Side-chain choices for a minibinder against glutaredoxin-1

The most distinctive residue at this site on glutaredoxin-1 is the tyrosine of the Cys-Pro-Tyr-Cys motif, which the enzyme uses for thiol-disulfide exchange. Here an 88-residue helical minibinder was modelled against that site and varied one mutation at a time, each variant being compared with the best so far, the working design. Every structure and outcome below reflects how a prediction model saw the interface, and none was measured at the bench.

Target sequence: MTQEFVQSKIKSDTVAVFIKPTCPYCQSAMRLLSKYPFKKGHLEFIDITTQNDMTGIQNYFQQTTGARTVPRVYIGEVCIGGYSDLAALEEQEKLSQELMQIGALQ

Starting binder sequence: SAAERERARAYEQLGEMLRAIRVSRARARTANEEQLEDILEEVEMAIEFYAEEIKGFTPPYARMLGRALREIRELAEEVREMLRRVRQ

In silico complex, binder last:
């Protein structure tokens, strides 16, 4: 089930980013997050194009987070939005604090 | 050097753009209406992204990447046409 797939990736101490590999905003999100010293296994990029029901996954994002677009970024159990939201946290110098607060960084 | 880094960055960007075109066009061939709408949204977001990125390159590379961007814009028009046909 689509909900089970998405929920299985969301954990209180990790960052999960749902992506499409050819999406340039996804590539930018991956580069931004890769700068941080994540604990092993606490940063995951999930390619939704490999899933049987990719459209259903995006519909689920629309219903539960207000947008169907990727990247879809979860810091812990909270969806913060997409690339622009992630970039805003970084620009405000808040991203490091949020990542430390959930216990994702070394 | 700065010139070497710009060249490397430009060709990496070109490769990403050409792959996006190839993958999106292949997906569109077998896409239903909802999938075509998804593809169009993705292509339009890519156009926005790459148009901004090109501004950071010097003229020879900006022209090269600009030609690739025109191909992405043409792909968007192809997908729009496919949508019009499916919706008839």
């Amino acid at each position: 089930m689509t909900q089970e797939f998405v929920q299985s990736k969301i954990k209180s101490d990790t960052v999960a980013v749902f992506i499409k590999p050819t999406c340039p905003y996804c590539q930018s999100a991956m580069r931004l997050l890769s700068k941080y010293p994540f604990k092993k296994g606490h940063l995951e990029f999930i390619d939704i194009t490999t899933q049987n029901d990719m459209t259903g996954i995006q519909n689920y994002f629309q219903q539960t987070t207000g947008a169907r677009t990727v990247p879809r970024v979860y810091i812990g159990e909270v969806c913060i939005g997409g690339y622009s939201d992630l970039a805003a946290l970084e620009e405000q110098e808040k991203l490091s604090q949020e990542l430390m607060q959930i216990g994702a960084l070394q | 050097s700065a010139a070497e880094r710009e060249r490397a960055r430009a060709y990496e960007q070109l490769g990403e753009m050409l792959r996006a075109i190839r993958v999106s066009r292949a997906r569109a061939r077998t896409a239903n209406e909802e999938q075509l709408e998804d593809i169009l949204e993705e292509v339009e977001m890519a156009i926005e992204f790459y148009a901004e990125e090109i501004k950071g390159f010097t003229p020879p590379y900006a022209r090269m990447l600009g030609r690739a961007l025109r191909e992405i814009r043409e792909l968007a028009e192809e997908v729009r046409e496919m949508l019009r046909r499916v919706r008839q």

At the start, the binder's second helix made most of the contacts. Its Ala46, Phe49 and Tyr50 gathered around target Pro24, and Phe49 also touched target Tyr25. Binder Met45 lay against target Tyr25 and Thr69, and binder Glu48 hydrogen-bonded to the same tyrosine. Earlier in that helix, Glu42 and Asp38 formed salt bridges with target Lys20 and Arg68, respectively, while Glu34 and Asp38 met target Thr55. From the first helix, Val23 rested on target Thr22, and Arg27 sat near the like charge of target Lys20.

The first design carried Ala20Leu in the binder's first helix and was predicted to bind far more tightly. Alanine had only grazed target Thr22, whereas leucine packed against it. Threonine offers a methyl group as well as a hydroxyl, and the longer nonpolar side chain probably filled a gap beside this loop residue. This became the working design.

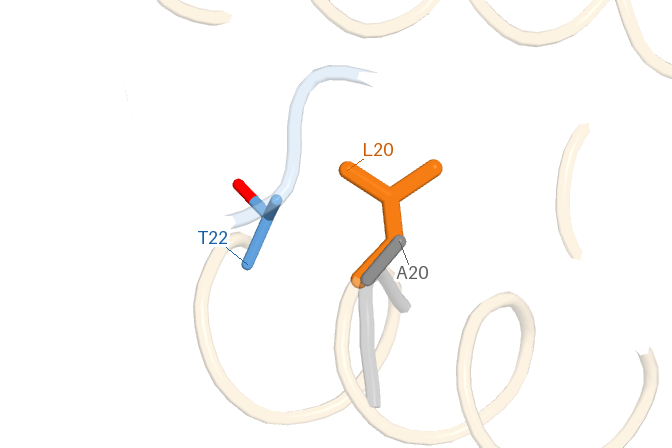
Ala20Leu beside target Thr22, with the old side chain in gray, the new one in orange and the target's residues in blue. Throughout, dashed lines are the polar contacts of just the one model drawn; the discussion ignores those that don't recur across predictions.

Phe49Val, in the second helix, sent computed binding sharply down. The phenylalanine had lain against target Pro24 and Tyr25, and with valine the binder could not be placed reliably. Aromatic rings pack well against both proline and tyrosine, and a short, branched side chain presumably could not span the pair.

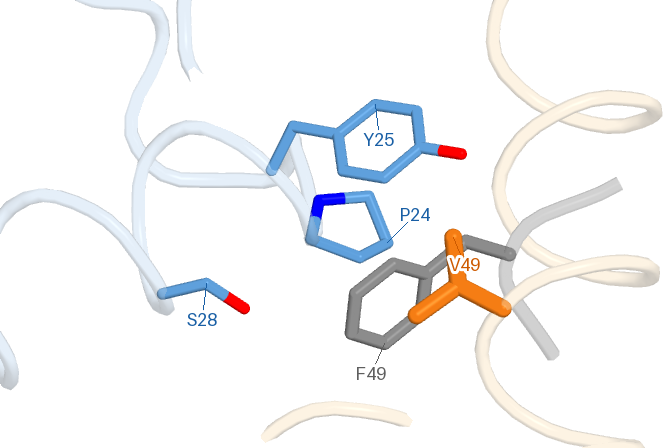
Phe49Val with target Pro24, Tyr25 and Ser28.

Phe49Leu was also expected to reduce affinity greatly, and it gave no trustworthy model of the complex. Leucine is longer than valine and thoroughly hydrophobic, which suggested that the contact with target Pro24 and Tyr25 depended on the size or flat face of the ring. The binder kept Phe49.

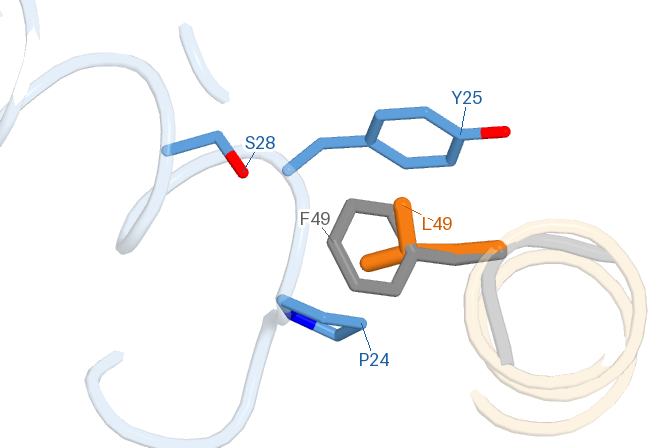
Phe49Leu overlaid on the earlier design's pose, near target Pro24, Tyr25 and Ser28.

Back in the first helix, Leu20Thr was strongly disfavored by the calculation. Leucine had covered target Thr22, but the threonine variant had no dependable pose to inspect. Being shorter and partly polar, threonine may have reopened the gap that leucine filled, and leucine stayed.

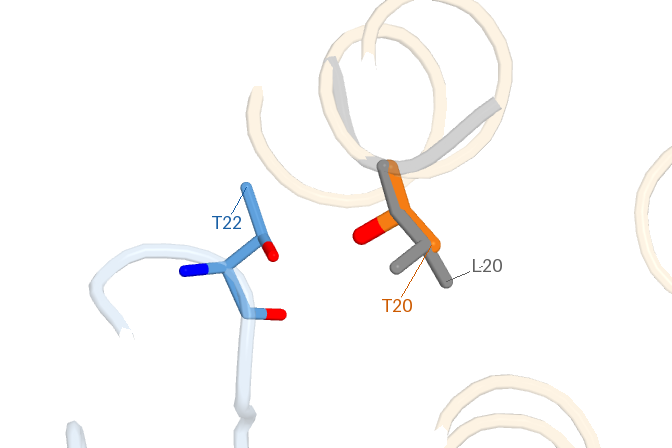
Leu20Thr next to target Thr22, superimposed on the earlier design's pose.

With Asp38Leu in the second helix, the binder was predicted to bind much more weakly. The aspartate had made a hydrogen bond to target Thr55 and a salt bridge to target Arg68. Leucine branches in a similar way but can make neither interaction, a likely reason why the binder's placement became uncertain. The mutation was dropped.

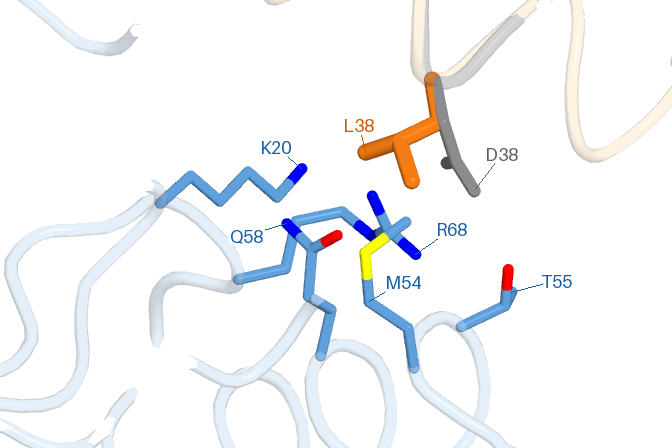
Asp38Leu on the earlier design's pose, among target Lys20, Thr55, Gln58 and Arg68.

One turn along, Glu42Tyr was predicted to weaken binding severely and was also left behind. The glutamate had both packed against target Lys20 and paired with its charge. Tyrosine produced no convincing arrangement of the two proteins, so this design alone could not separate the cost of losing the charge from that of adding a bulky ring.

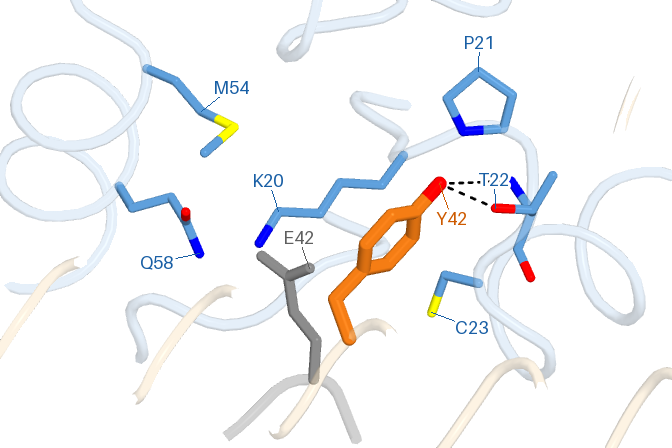
Glu42Tyr with target Lys20, Thr22, Met54 and Gln58.

Glu42Gln left computed binding about where it was. Glutamine kept the packing against target Lys20 without the salt bridge, and binder Asp38 paired with that lysine instead. The hydrogen bond to target Thr55 passed from binder Asp38 to Glu34, binder Met45 reached target Cys23, and binder Glu41 lost a salt bridge to target Arg68. The charge at binder position 42 thus seemed replaceable, pointing to size or shape as the trouble with tyrosine. The working design retained Glu42.

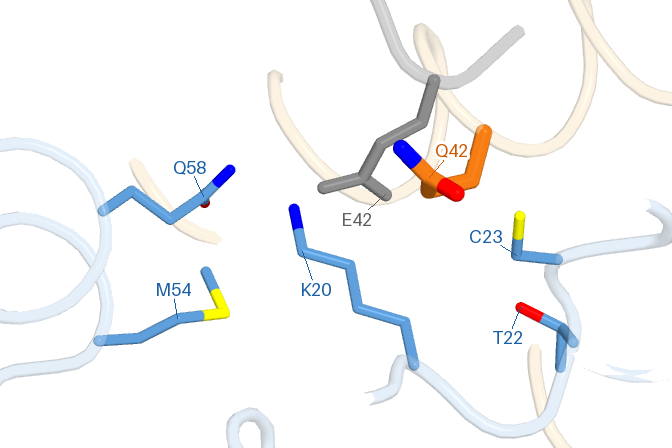
Glu42Gln with target Lys20, Thr22, Cys23, Met54 and Gln58.

Leu20Tyr was expected to reduce affinity. Tyrosine still lay against target Thr22, as leucine had, but binder Val23 lost its contact with that threonine and binder Glu16 came away from target Gln27. The large, rigid ring may have propped the first helix off the surface, so that keeping one contact cost its neighbors theirs. Leucine remained in place.

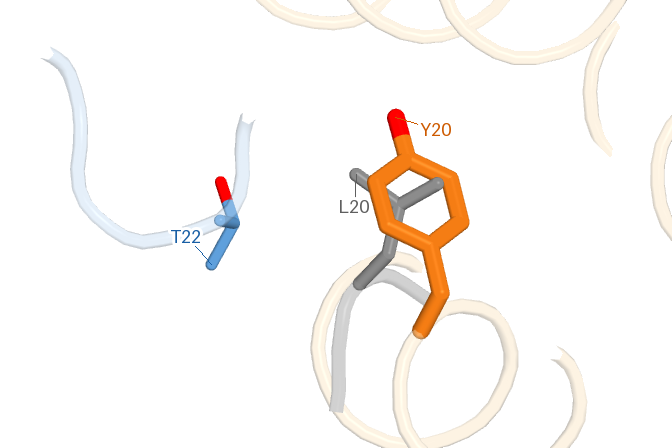
Leu20Tyr beside target Thr22.

Tyr50Phe, in the second helix, lowered computed binding by a large margin and was not kept. Either ring packed against target Pro24, but with phenylalanine, binder Met45 no longer touched target Thr69 and binder Glu48 lost its hydrogen bond to target Tyr25. Removing the hydroxyl may have altered how the helix sat. No hydrogen bond from that hydroxyl to the target had been seen, however, and the contacts did not account for so large a drop.

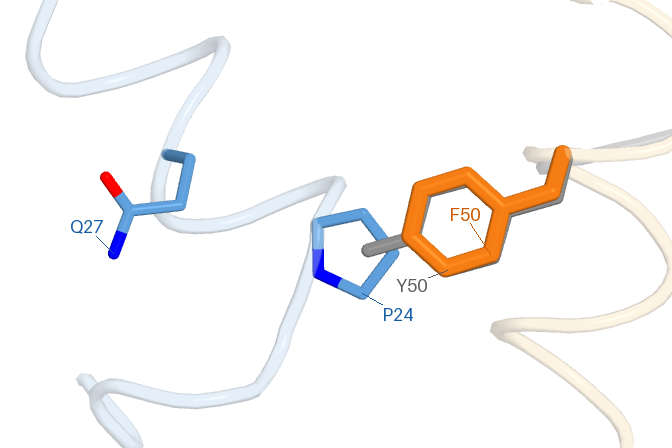
Tyr50Phe near target Pro24 and Gln27.

The design with Ala46Leu was heavily disfavored by the calculation. In the second helix, the alanine's methyl group had sat directly against target Pro24, and with leucine no reliable pose emerged. An alanine that already touches the target often marks a point of close approach, and there was probably no room for more.

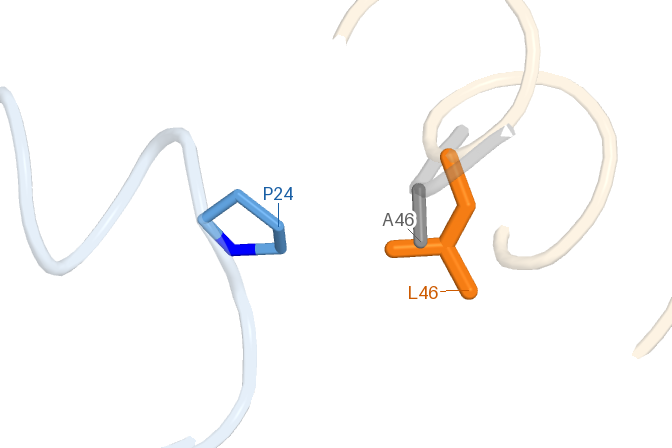
Ala46Leu beside target Pro24.

Ala46Val, a smaller step in size, was likewise predicted to bind far more weakly. Again the snug contact with target Pro24 gave way to an uncertain placement. Even two extra methyl groups appeared to be too much, although valine's poorer fit to helical backbones could have contributed. The binder kept Ala46.

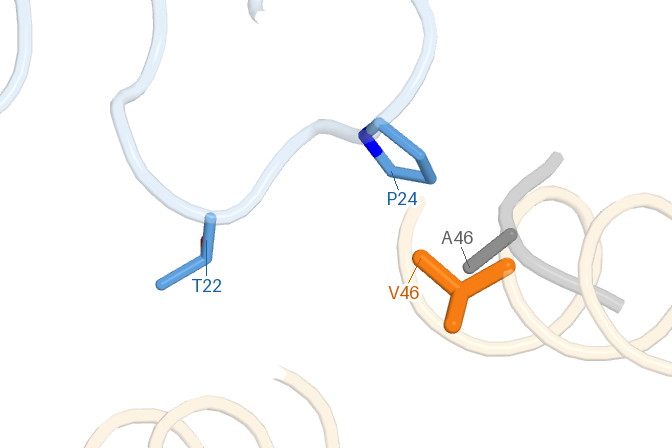
Ala46Val with target Thr22 and Pro24.

Glu16Asn, in the first helix, was predicted to strengthen binding. Glutamate had simply leaned on target Gln27, while asparagine kept that contact and added a hydrogen bond. Amides can both donate and accept hydrogen bonds, so this pairing plausibly supplied the gain. It came even though binder Arg9 moved near the like charge of target Arg31, and binder Met45 and Glu48 lost their respective links to target Thr69 and Tyr25. Those same losses had accompanied Tyr50Phe, so they were unlikely to explain that result on their own. Asn16 joined Leu20 in the working design.

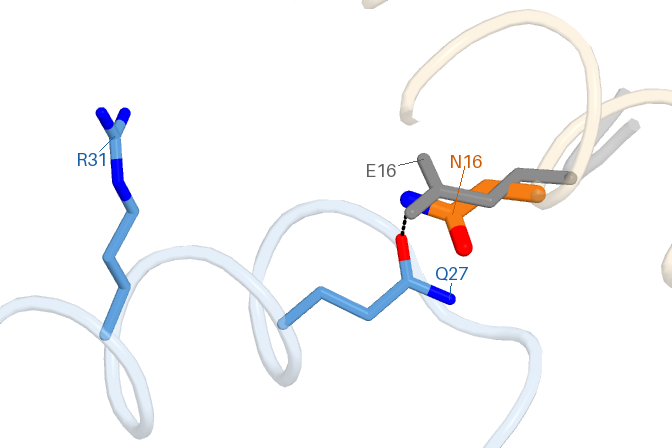
Glu16Asn with target Gln27 and Arg31.

On this new background, Phe49Ile made computed binding fall steeply. With the ring gone from target Pro24 and Tyr25, the model could not settle on a position for the binder. Valine, leucine and isoleucine had now behaved alike, reinforcing the inference that hydrophobicity alone was not enough here. Phenylalanine was retained.

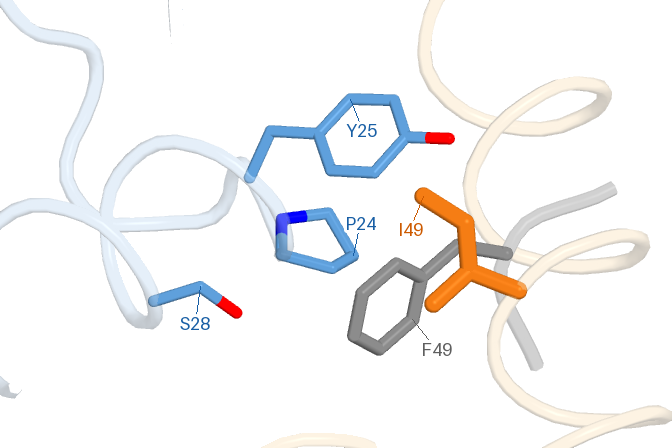
Phe49Ile alongside target Pro24, Tyr25 and Ser28.

Met45Phe, in the second helix, made no appreciable difference to predicted affinity. In the working design the methionine touched target Tyr25, while phenylalanine reached target Cys23 and Thr69 as well. The position apparently had room for a ring, but touching more residues brought no computed advantage, and methionine stayed.

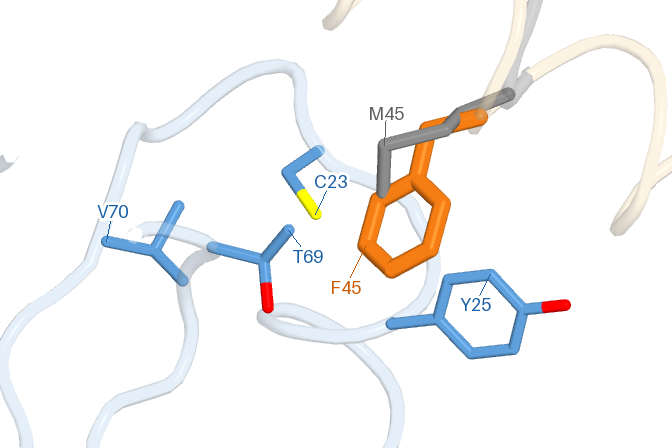
Met45Phe among target Cys23, Tyr25, Thr69 and Val70.

Glu41Gln, one turn earlier, was expected to enhance affinity. The glutamate's salt bridge to target Arg68 was replaced by a glancing contact with target Thr69, and binder Glu48 regained its hydrogen bond to target Tyr25. Since binder Asp38 already paired with that arginine, a second acid may have added little while crowding negative charge onto the helix. Gln41 was carried forward.

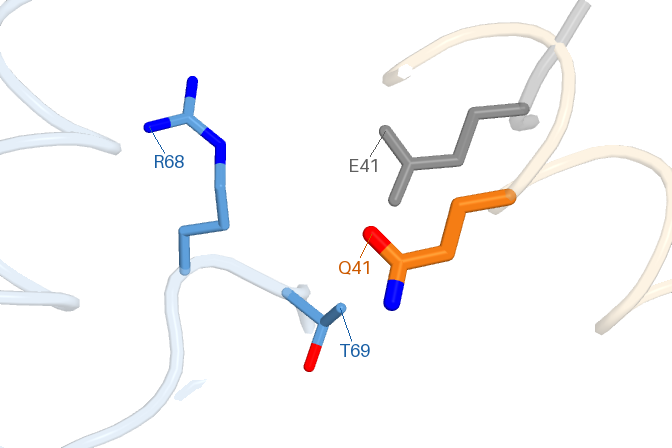
Glu41Gln next to target Arg68 and Thr69.

Asp38Trp was predicted to weaken binding greatly. Tryptophan lay against target Arg68, but the aspartate's salt bridge to it was gone. An indole can interact favorably with arginine, yet here it seemed a poor substitute for an opposite charge. Together with Asp38Leu, this argued for a small acidic residue at this position, and aspartate was kept.

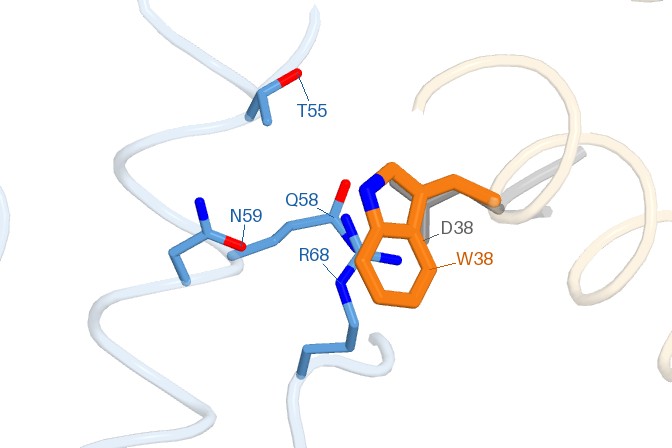
Asp38Trp with target Thr55, Gln58, Asn59 and Arg68.

With Glu34Gln, near the beginning of the second helix, computed binding went up. Glutamate had rested on target Thr55, whereas glutamine packed against target Arg68. A neutral amide is generally less costly to shield from water than a carboxylate, and it may also have eased repulsion with binder Asp38, though the contacts alone did not settle the cause. Gln34 entered the working design.

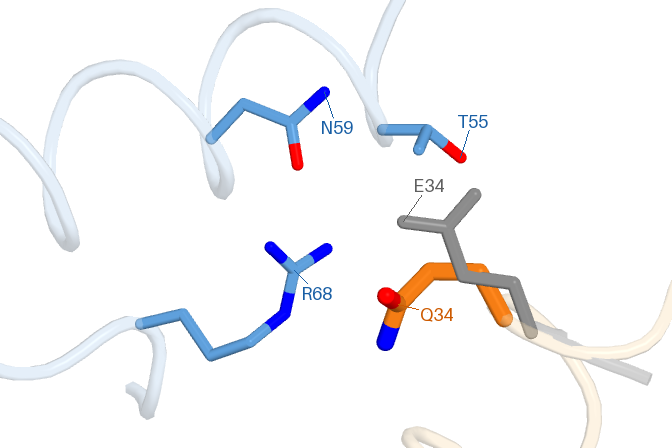
Glu34Gln near target Thr55, Asn59 and Arg68.

Glu48His, farther along that helix, was neither favored nor disfavored by the calculation. Histidine hydrogen-bonded to target Tyr25 just as glutamate had, suggesting that a polar partner sufficed without a negative charge. The working design kept Glu48.

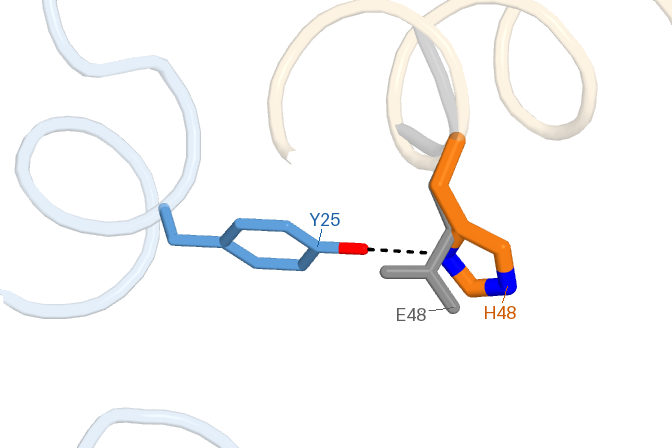
Glu48His beside target Tyr25.

The Leu20Met design was predicted to bind about as tightly as the working design. Methionine took over leucine's packing against target Thr22, consistent with a spot that suited a nonpolar side chain with enough reach and less bulk than a ring. Leucine was retained.

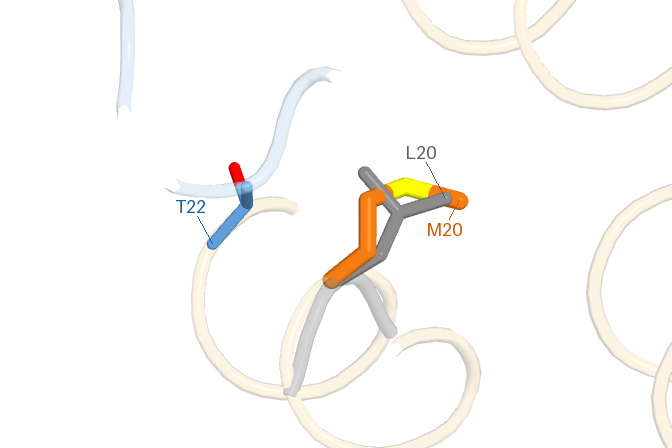
Leu20Met next to target Thr22.

The best design overall was Glu16Asn/Ala20Leu/Glu34Gln/Glu41Gln. It was predicted to bind far more tightly than the starting binder, and its interface was modelled with confidence.

Final binder sequence: SAAERERARAYEQLGNMLRLIRVSRARARTANEQQLEDILQEVEMAIEFYAEEIKGFTPPYARMLGRALREIRELAEEVREMLRRVRQ

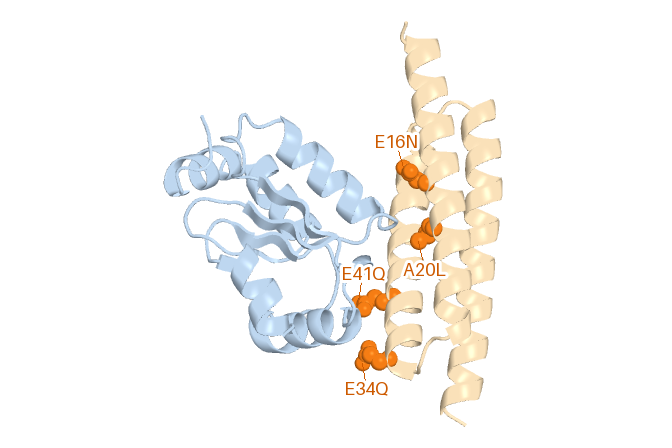
The whole final complex, with the target in pale blue, the binder in pale orange and the side chains that differ from the start as orange spheres.

Taken together, the predictions favored a binder that fitted closely around target Pro24 and Tyr25, using a phenylalanine ring at position 49, a tiny alanine at 46 and a tyrosine at 50. The neighboring binder positions were more forgiving, with methionine or phenylalanine serving at 45, and glutamate or histidine supplying the hydrogen bond at 48. On the first helix, the calculation preferred leucine or methionine at 20 to cover target Thr22 alongside binder Val23, and asparagine at 16 to pair with target Gln27.

Facing target Lys20 and Arg68, the predictions favored a well-placed charge over a uniformly acidic surface: aspartate at binder position 38, neutral glutamines at 34 and 41, and either glutamate or glutamine at 42. The binder changes to avoid, as computed, were branched aliphatic residues at 49, larger side chains at 46, loss of the hydroxyl at 50, hydrophobic replacements at 38, tyrosine at 42, and a short side chain or a tyrosine ring at 20.